User: The target is sporulation and cell division protein SsgA, from Nocardioidaceae.

Target sequence: MARVVVDTAGWIRGETDAETVEVQMRYDPADPLAVTLAVRGPQGEDTWVFGRDLLADGLRSMVPVGEGAVQVQATSVLTEVSRADSSGAVTVLRLPWWNTREFIRLSQSEVPRGRELCDVDSWVTALTATQEP

Starting minibinder: SRRERRAFRRLIRALIEKYGLREELEEIARAVERGDEEELDRALDRLEEKGRRSGLPPPPNVKFVIRYFVKKYPDDLSEILN

The two are predicted to dock like this:
Amino acid sequence: MARVVVDTAGWIRGETDAETVEVQMRYDPADPLAVTLAVRGPQGEDTWVFGRDLLADGLRSMVPVGEGAVQVQATSVLTEVSRADSSGAVTVLRLPWWNTREFIRLSQSEVPRGRELCDVDSWVTALTATQEP
Amino acid sequence: SRRERRAFRRLIRALIEKYGLREELEEIARAVERGDEEELDRALDRLEEKGRRSGLPPPPNVKFVIRYFVKKYPDDLSEILN
């Protein structure tokens, strides 16, 4: 199983004056329920980590789909990902819809939806095994 | 499935016995019982942080695994903790 990486331009914050950022969408089969968006702007890199199913479901919904502090929705040609911080302030990241759909498609070809935790028994066994220092 | 539920029970017991995370799991169970997504998210973050400090290996990230199970089997965590 291979990691999936899709690079795209994105837009963050502002009404009509959204700042352009570079976004790398990452999926690692070893952490199969999560996706990572690495957002690089003039101020440095920030990472957004949230559920793959949230991103997948949000791509198909013109109404926000939420999980914890993160919401996702589709607009005509964009995917909007919003994240609230602890103060309640919300940051909105806009991504090209097609690139986001392709990222999800590639990630699900590596680990199908519903098959993410096939190895949970192995992981639990490793956690319970006695290890030498 | 029955296999998944057994794996979850084993996971919870390991988190308690080997990693000392009973209090954090109890917080998660309370959040599930109350249906409070914000409380659940905060409790999962605390579990993840303490797990990391206690040597719990990533991957997979334990908070997403626990979230998966409590959504699919909402009563199992409370049953295991009692």

All structures and effects on binding here are computer predictions, not measurements.

The first trial is F64Y, in the binder's fourth helix, where F64 packs against target L33, A34, V49, F50 and G51. What happens?

Advisor: The mutation is predicted to be damaging, so the starting design remains the incumbent. Y64 keeps L33, A34 and F50 but loses V49 and G51, and binder K71 loses its salt bridge to target E67. The added hydroxyl probably fits poorly in this largely nonpolar site.

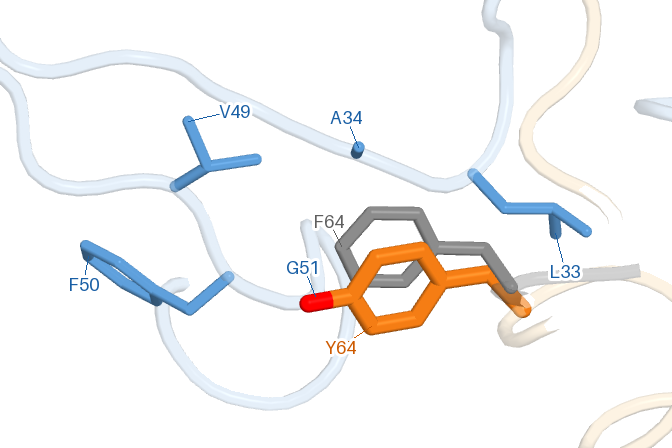
F64Y beside target L33, A34, V49, F50 and G51, with the old side chain gray, the new one orange and target residues blue. Here and below, any dashes link polar atoms that lie close in one sampled model; a bond that most other predictions lack is treated as absent in the text.

User: What about L11Y? In the first helix, L11 rests against target W123 and V124.

Advisor: The modelled interface improves, and L11Y joins the incumbent. Y11 contacts V124 and L127 instead. Binder K18 gains packing against target Q131, while binder F69 leaves target L117. The longer aromatic side chain may cover this hydrophobic face of the target helix better.

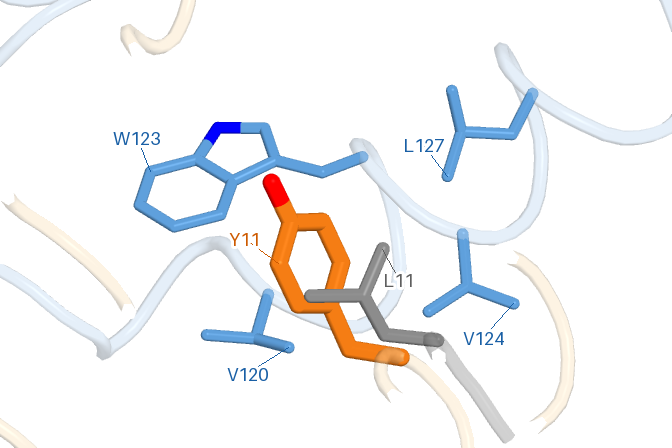
L11Y with target V120, W123, V124 and L127.

User: P60H changes a binder loop proline that sits against target W123. How does it fare?

Advisor: It is predicted to be severely damaging, and no reliable bound arrangement emerges. Proline restricts the backbone and offers a nonpolar ring to the tryptophan, and histidine may substitute poorly in both roles.

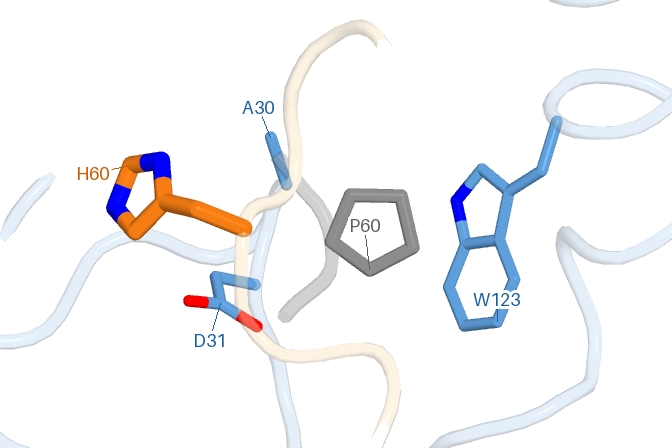
P60H overlaid on the incumbent's pose, near target A30, D31 and W123.

User: And P57K, in the same loop, where P57 touches target L127?

Advisor: The modelled interface deteriorates sharply, leaving the binder's placement uncertain. Losing proline may loosen the loop and remove a compact partner for the leucine.

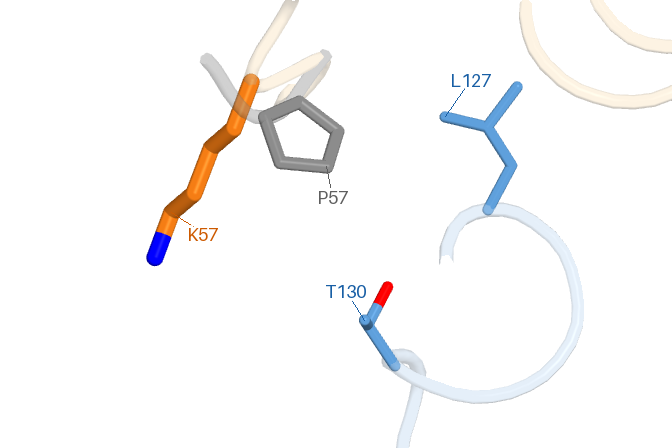
P57K overlaid on the incumbent's pose, near target L127 and T130.

User: A14, in the first helix, only grazes target L127. What does A14Y do?

Advisor: The prediction is heavy damage, with no dependable binding pose. There may be too little room for a large ring here, although no contacts are available to confirm that.

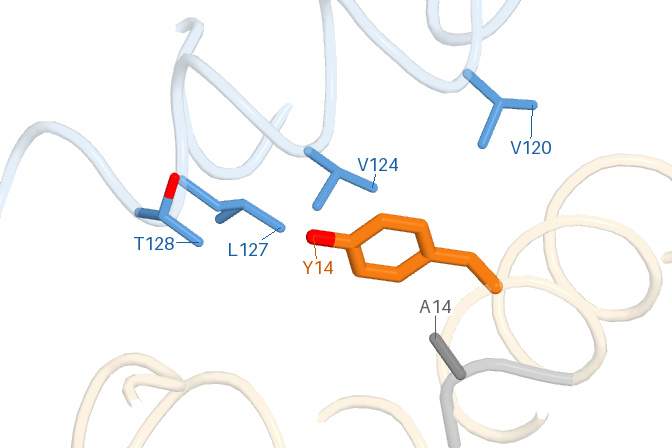
A14Y with target V120, V124, L127 and T128.

User: Y68, in the fourth helix, packs against target L33 and L117. What follows from Y68E?

Advisor: This mutation is predicted to be advantageous, so the incumbent now carries L11Y+Y68E. E68 still touches both leucines, and binder Y11 picks up target W123. Shedding the ring may let the binder settle differently. The contacts do not fully explain the gain, since E68 lies near target D53 and E116, whose like charges should repel it.

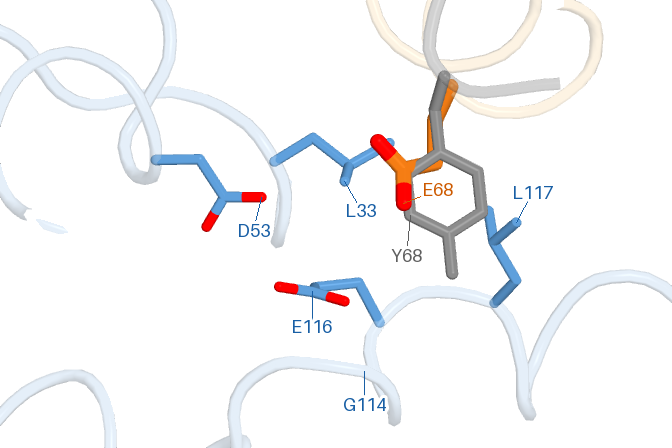
Y68E with target L33, D53, G114, E116 and L117.

User: Y11 now contacts target W123, V124 and L127. How does Y11W compare?

Advisor: The modelled interface deteriorates greatly. W11 keeps those partners, but binder K18 loses its hydrogen bond to the L127 backbone and its packing on Q131, and binder L56 leaves L127. Tyrosine seems about the right size, whereas the bulkier indole may push neighbouring residues off the target.

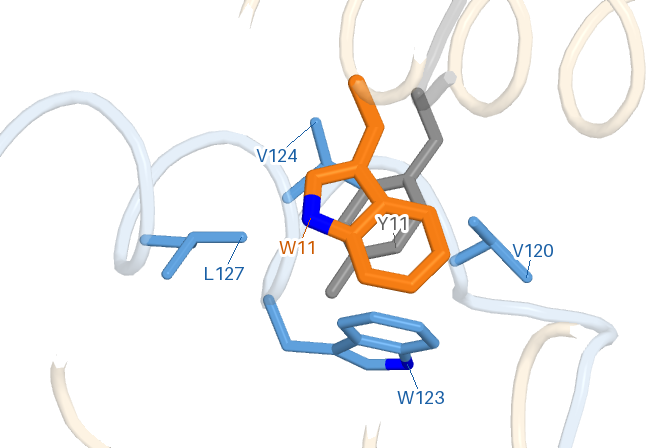
Y11W with target V120, W123, V124 and L127.

User: What of K72F? In the fourth helix, K72 just brushes target G114 and L117.

Advisor: It is predicted to be very damaging. F72 finds no consistent partner, binder R3 loses a salt bridge to target D121, and binder K18 leaves Q131. The ring apparently gains nothing at this edge, though the distant losses have no clear explanation.

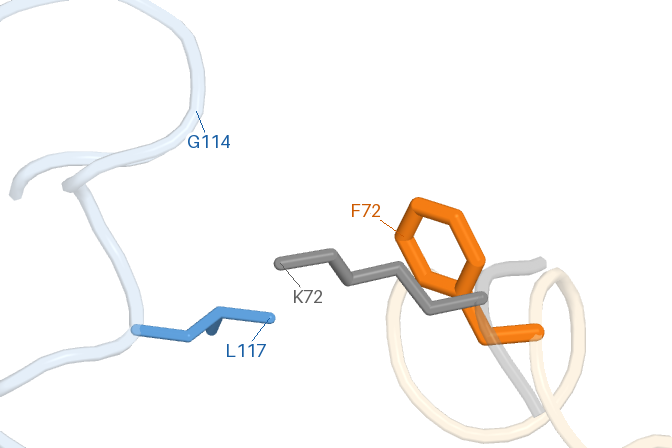
K72F with target G114 and L117.

User: F64W alters the residue lying against target L33, A34, V49, F50 and G51. What is the result?

Advisor: The modelled interface deteriorates drastically, and the binder cannot be placed with confidence. Together with the tyrosine result, this suggests a site with little room beyond a phenyl ring.

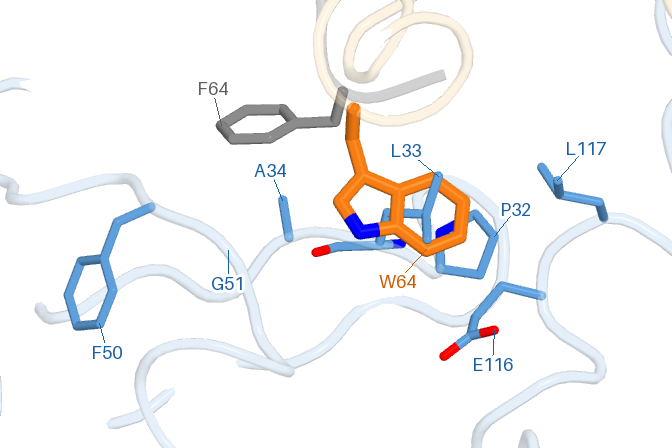
F64W overlaid on the incumbent's pose, near target P32, L33, A34, F50, G51, E116 and L117.

User: How about P57F, at the loop proline touching target L127?

Advisor: Severe damage is predicted, without a trustworthy pose. Since both a charged and a hydrophobic replacement fare poorly, proline's compact shape or backbone constraint probably matters more than hydrophobicity alone.

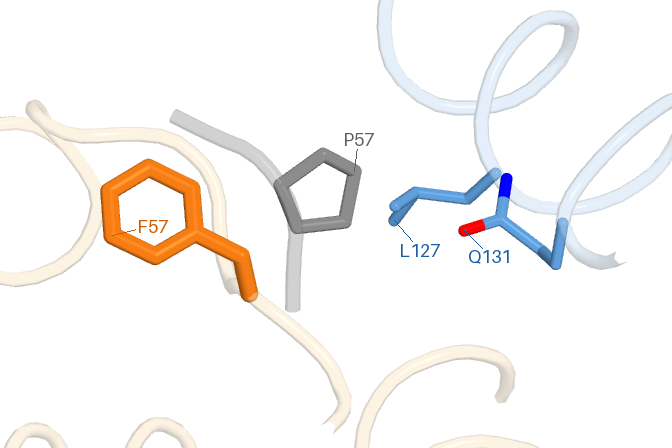
P57F overlaid on the incumbent's pose, near target L127 and Q131.

User: V65, in the fourth helix, packs against target W123 in the incumbent. What does V65I change?

Advisor: The modelled interface deteriorates. I65 still touches W123, but binder Y11 no longer does, and binder K18 loses Q131. The extra carbon may crowd the packing around the tryptophan.

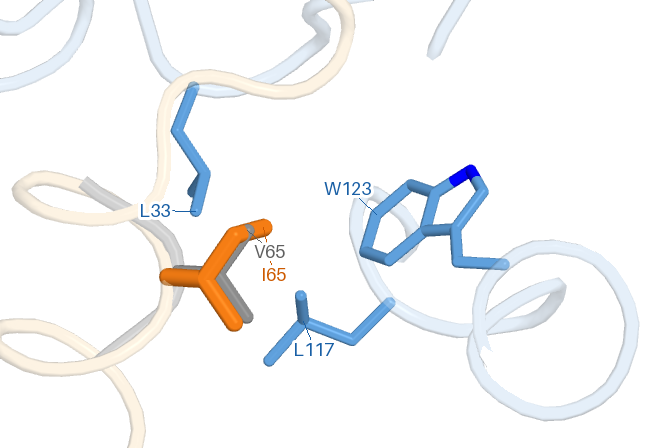
V65I with target L33, L117 and W123.

User: What does F64R do at the site formed by target L33, A34, V49, F50 and G51?

Advisor: It is predicted to be highly damaging, and no convincing complex forms. Arginine is long and charged, and would probably pay heavily for burial where a nonpolar ring sat.

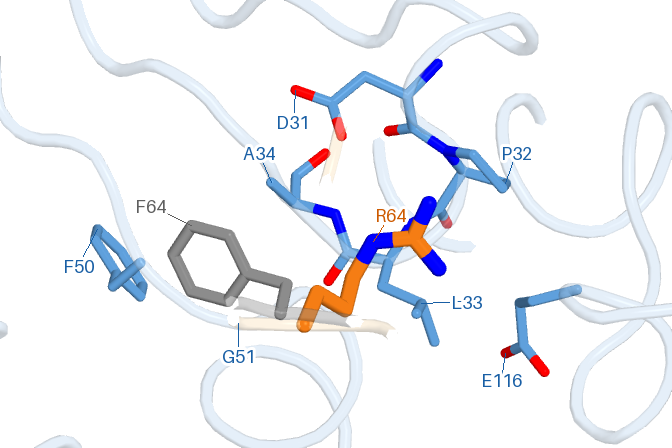
F64R overlaid on the incumbent's pose, near target D31, P32, L33, A34, F50, G51 and E116.

User: This trial repeats F64Y, now on L11Y+Y68E, with F64 touching the same target residues. What happens?

Advisor: The modelled interface deteriorates here too. Y64 packs against A34, F50 and G51 and hydrogen-bonds to the V49 backbone, but gives up packing on L33 and V49. The new bond apparently cannot repay the poorer fit.

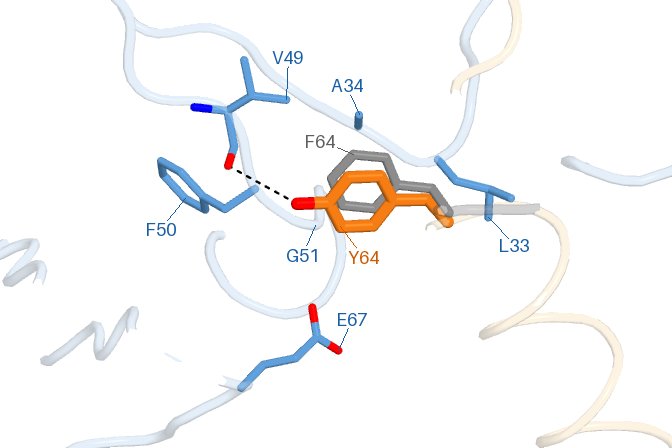
F64Y with target L33, A34, V49, F50, G51 and E67.

User: R10, in the first helix, forms a salt bridge with target D121 and packs against V124. What about R10M?

Advisor: The predicted damage is large. M10 makes only glancing contact with target T128. Binder L56 leaves L127, binder R67 loses its salt bridge to target E67, and binder E68 moves away from D53. Without the charge pair, the binder probably shifts as a whole.

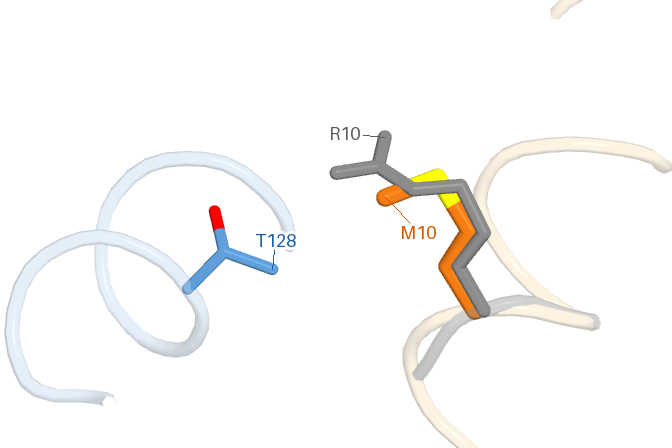
R10M near target T128, with the incumbent overlaid on the new pose.

User: And R10N, replacing that same partner of D121 and V124?

Advisor: The modelled interface deteriorates steeply, with no credible pose. Asparagine is polar but short and neutral. Taken with methionine, it suggests this position needs positive charge, probably along with arginine's reach.

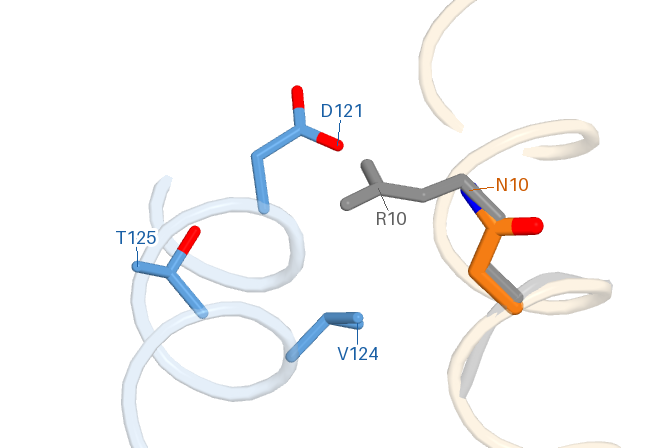
R10N overlaid on the incumbent's pose, near target D121, V124 and T125.

User: K71, in the fourth helix, has only slight contact with target E67 in the incumbent. How does K71Y fare?

Advisor: It is predicted to be strongly damaging. Y71 holds no lasting target contact, binder F64 loses G51, and binder E68 moves away from D53 and E116. Lysine may help through longer-range attraction to this acidic surface, though its slight contact hardly accounts for so large an effect.

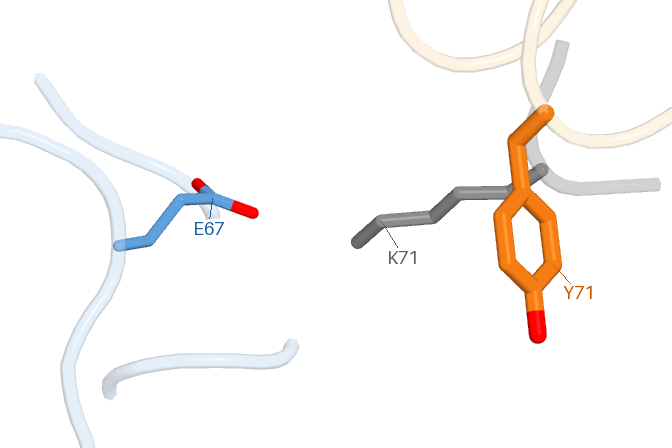
K71Y with target E67.

User: Which design is best overall?

Advisor: The incumbent, L11Y+Y68E, has a confidently modelled interface and is predicted to be far better than the start.

Final sequence: SRRERRAFRRYIRALIEKYGLREELEEIARAVERGDEEELDRALDRLEEKGRRSGLPPPPNVKFVIREFVKKYPDDLSEILN

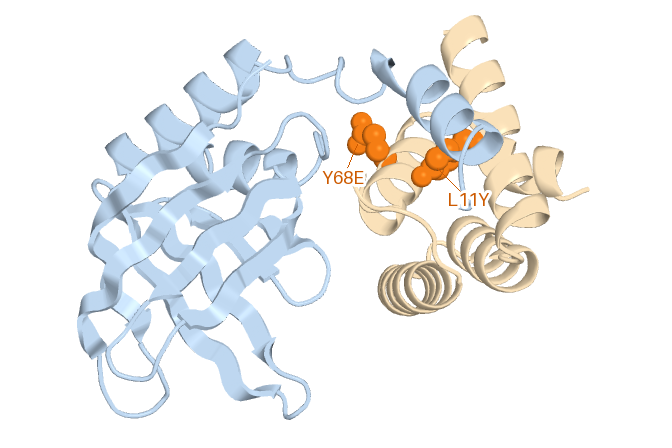
The whole final complex, with the target pale blue, the binder pale orange and side chains that differ from the start as orange spheres.

User: What does this target want from a binder?

Advisor: The predictions favor closely fitted packing on two patches. At target L33, A34, V49, F50 and G51, they favor phenylalanine at binder position 64 over tyrosine, tryptophan or arginine. Along the target helix bearing W123, V124 and L127, they favor tyrosine at binder position 11, prolines at 57 and 60, valine at 65 and a small alanine at 14.

Around these patches, the predictions favor arginine at 10 to pair with target D121, and keeping the lysines at 71 and 72. Binder K18 and N61 also make hydrogen bonds, with target L127 and D31 respectively, though neither is varied. Glutamate beats tyrosine at 68, but its acidic neighbours make that weak grounds for adding negative charge generally.

The changes to avoid are extra bulk at positions that already fit, replacement of these loop prolines, and exchange of these basic residues for neutral ones, even where their direct contact looks slight.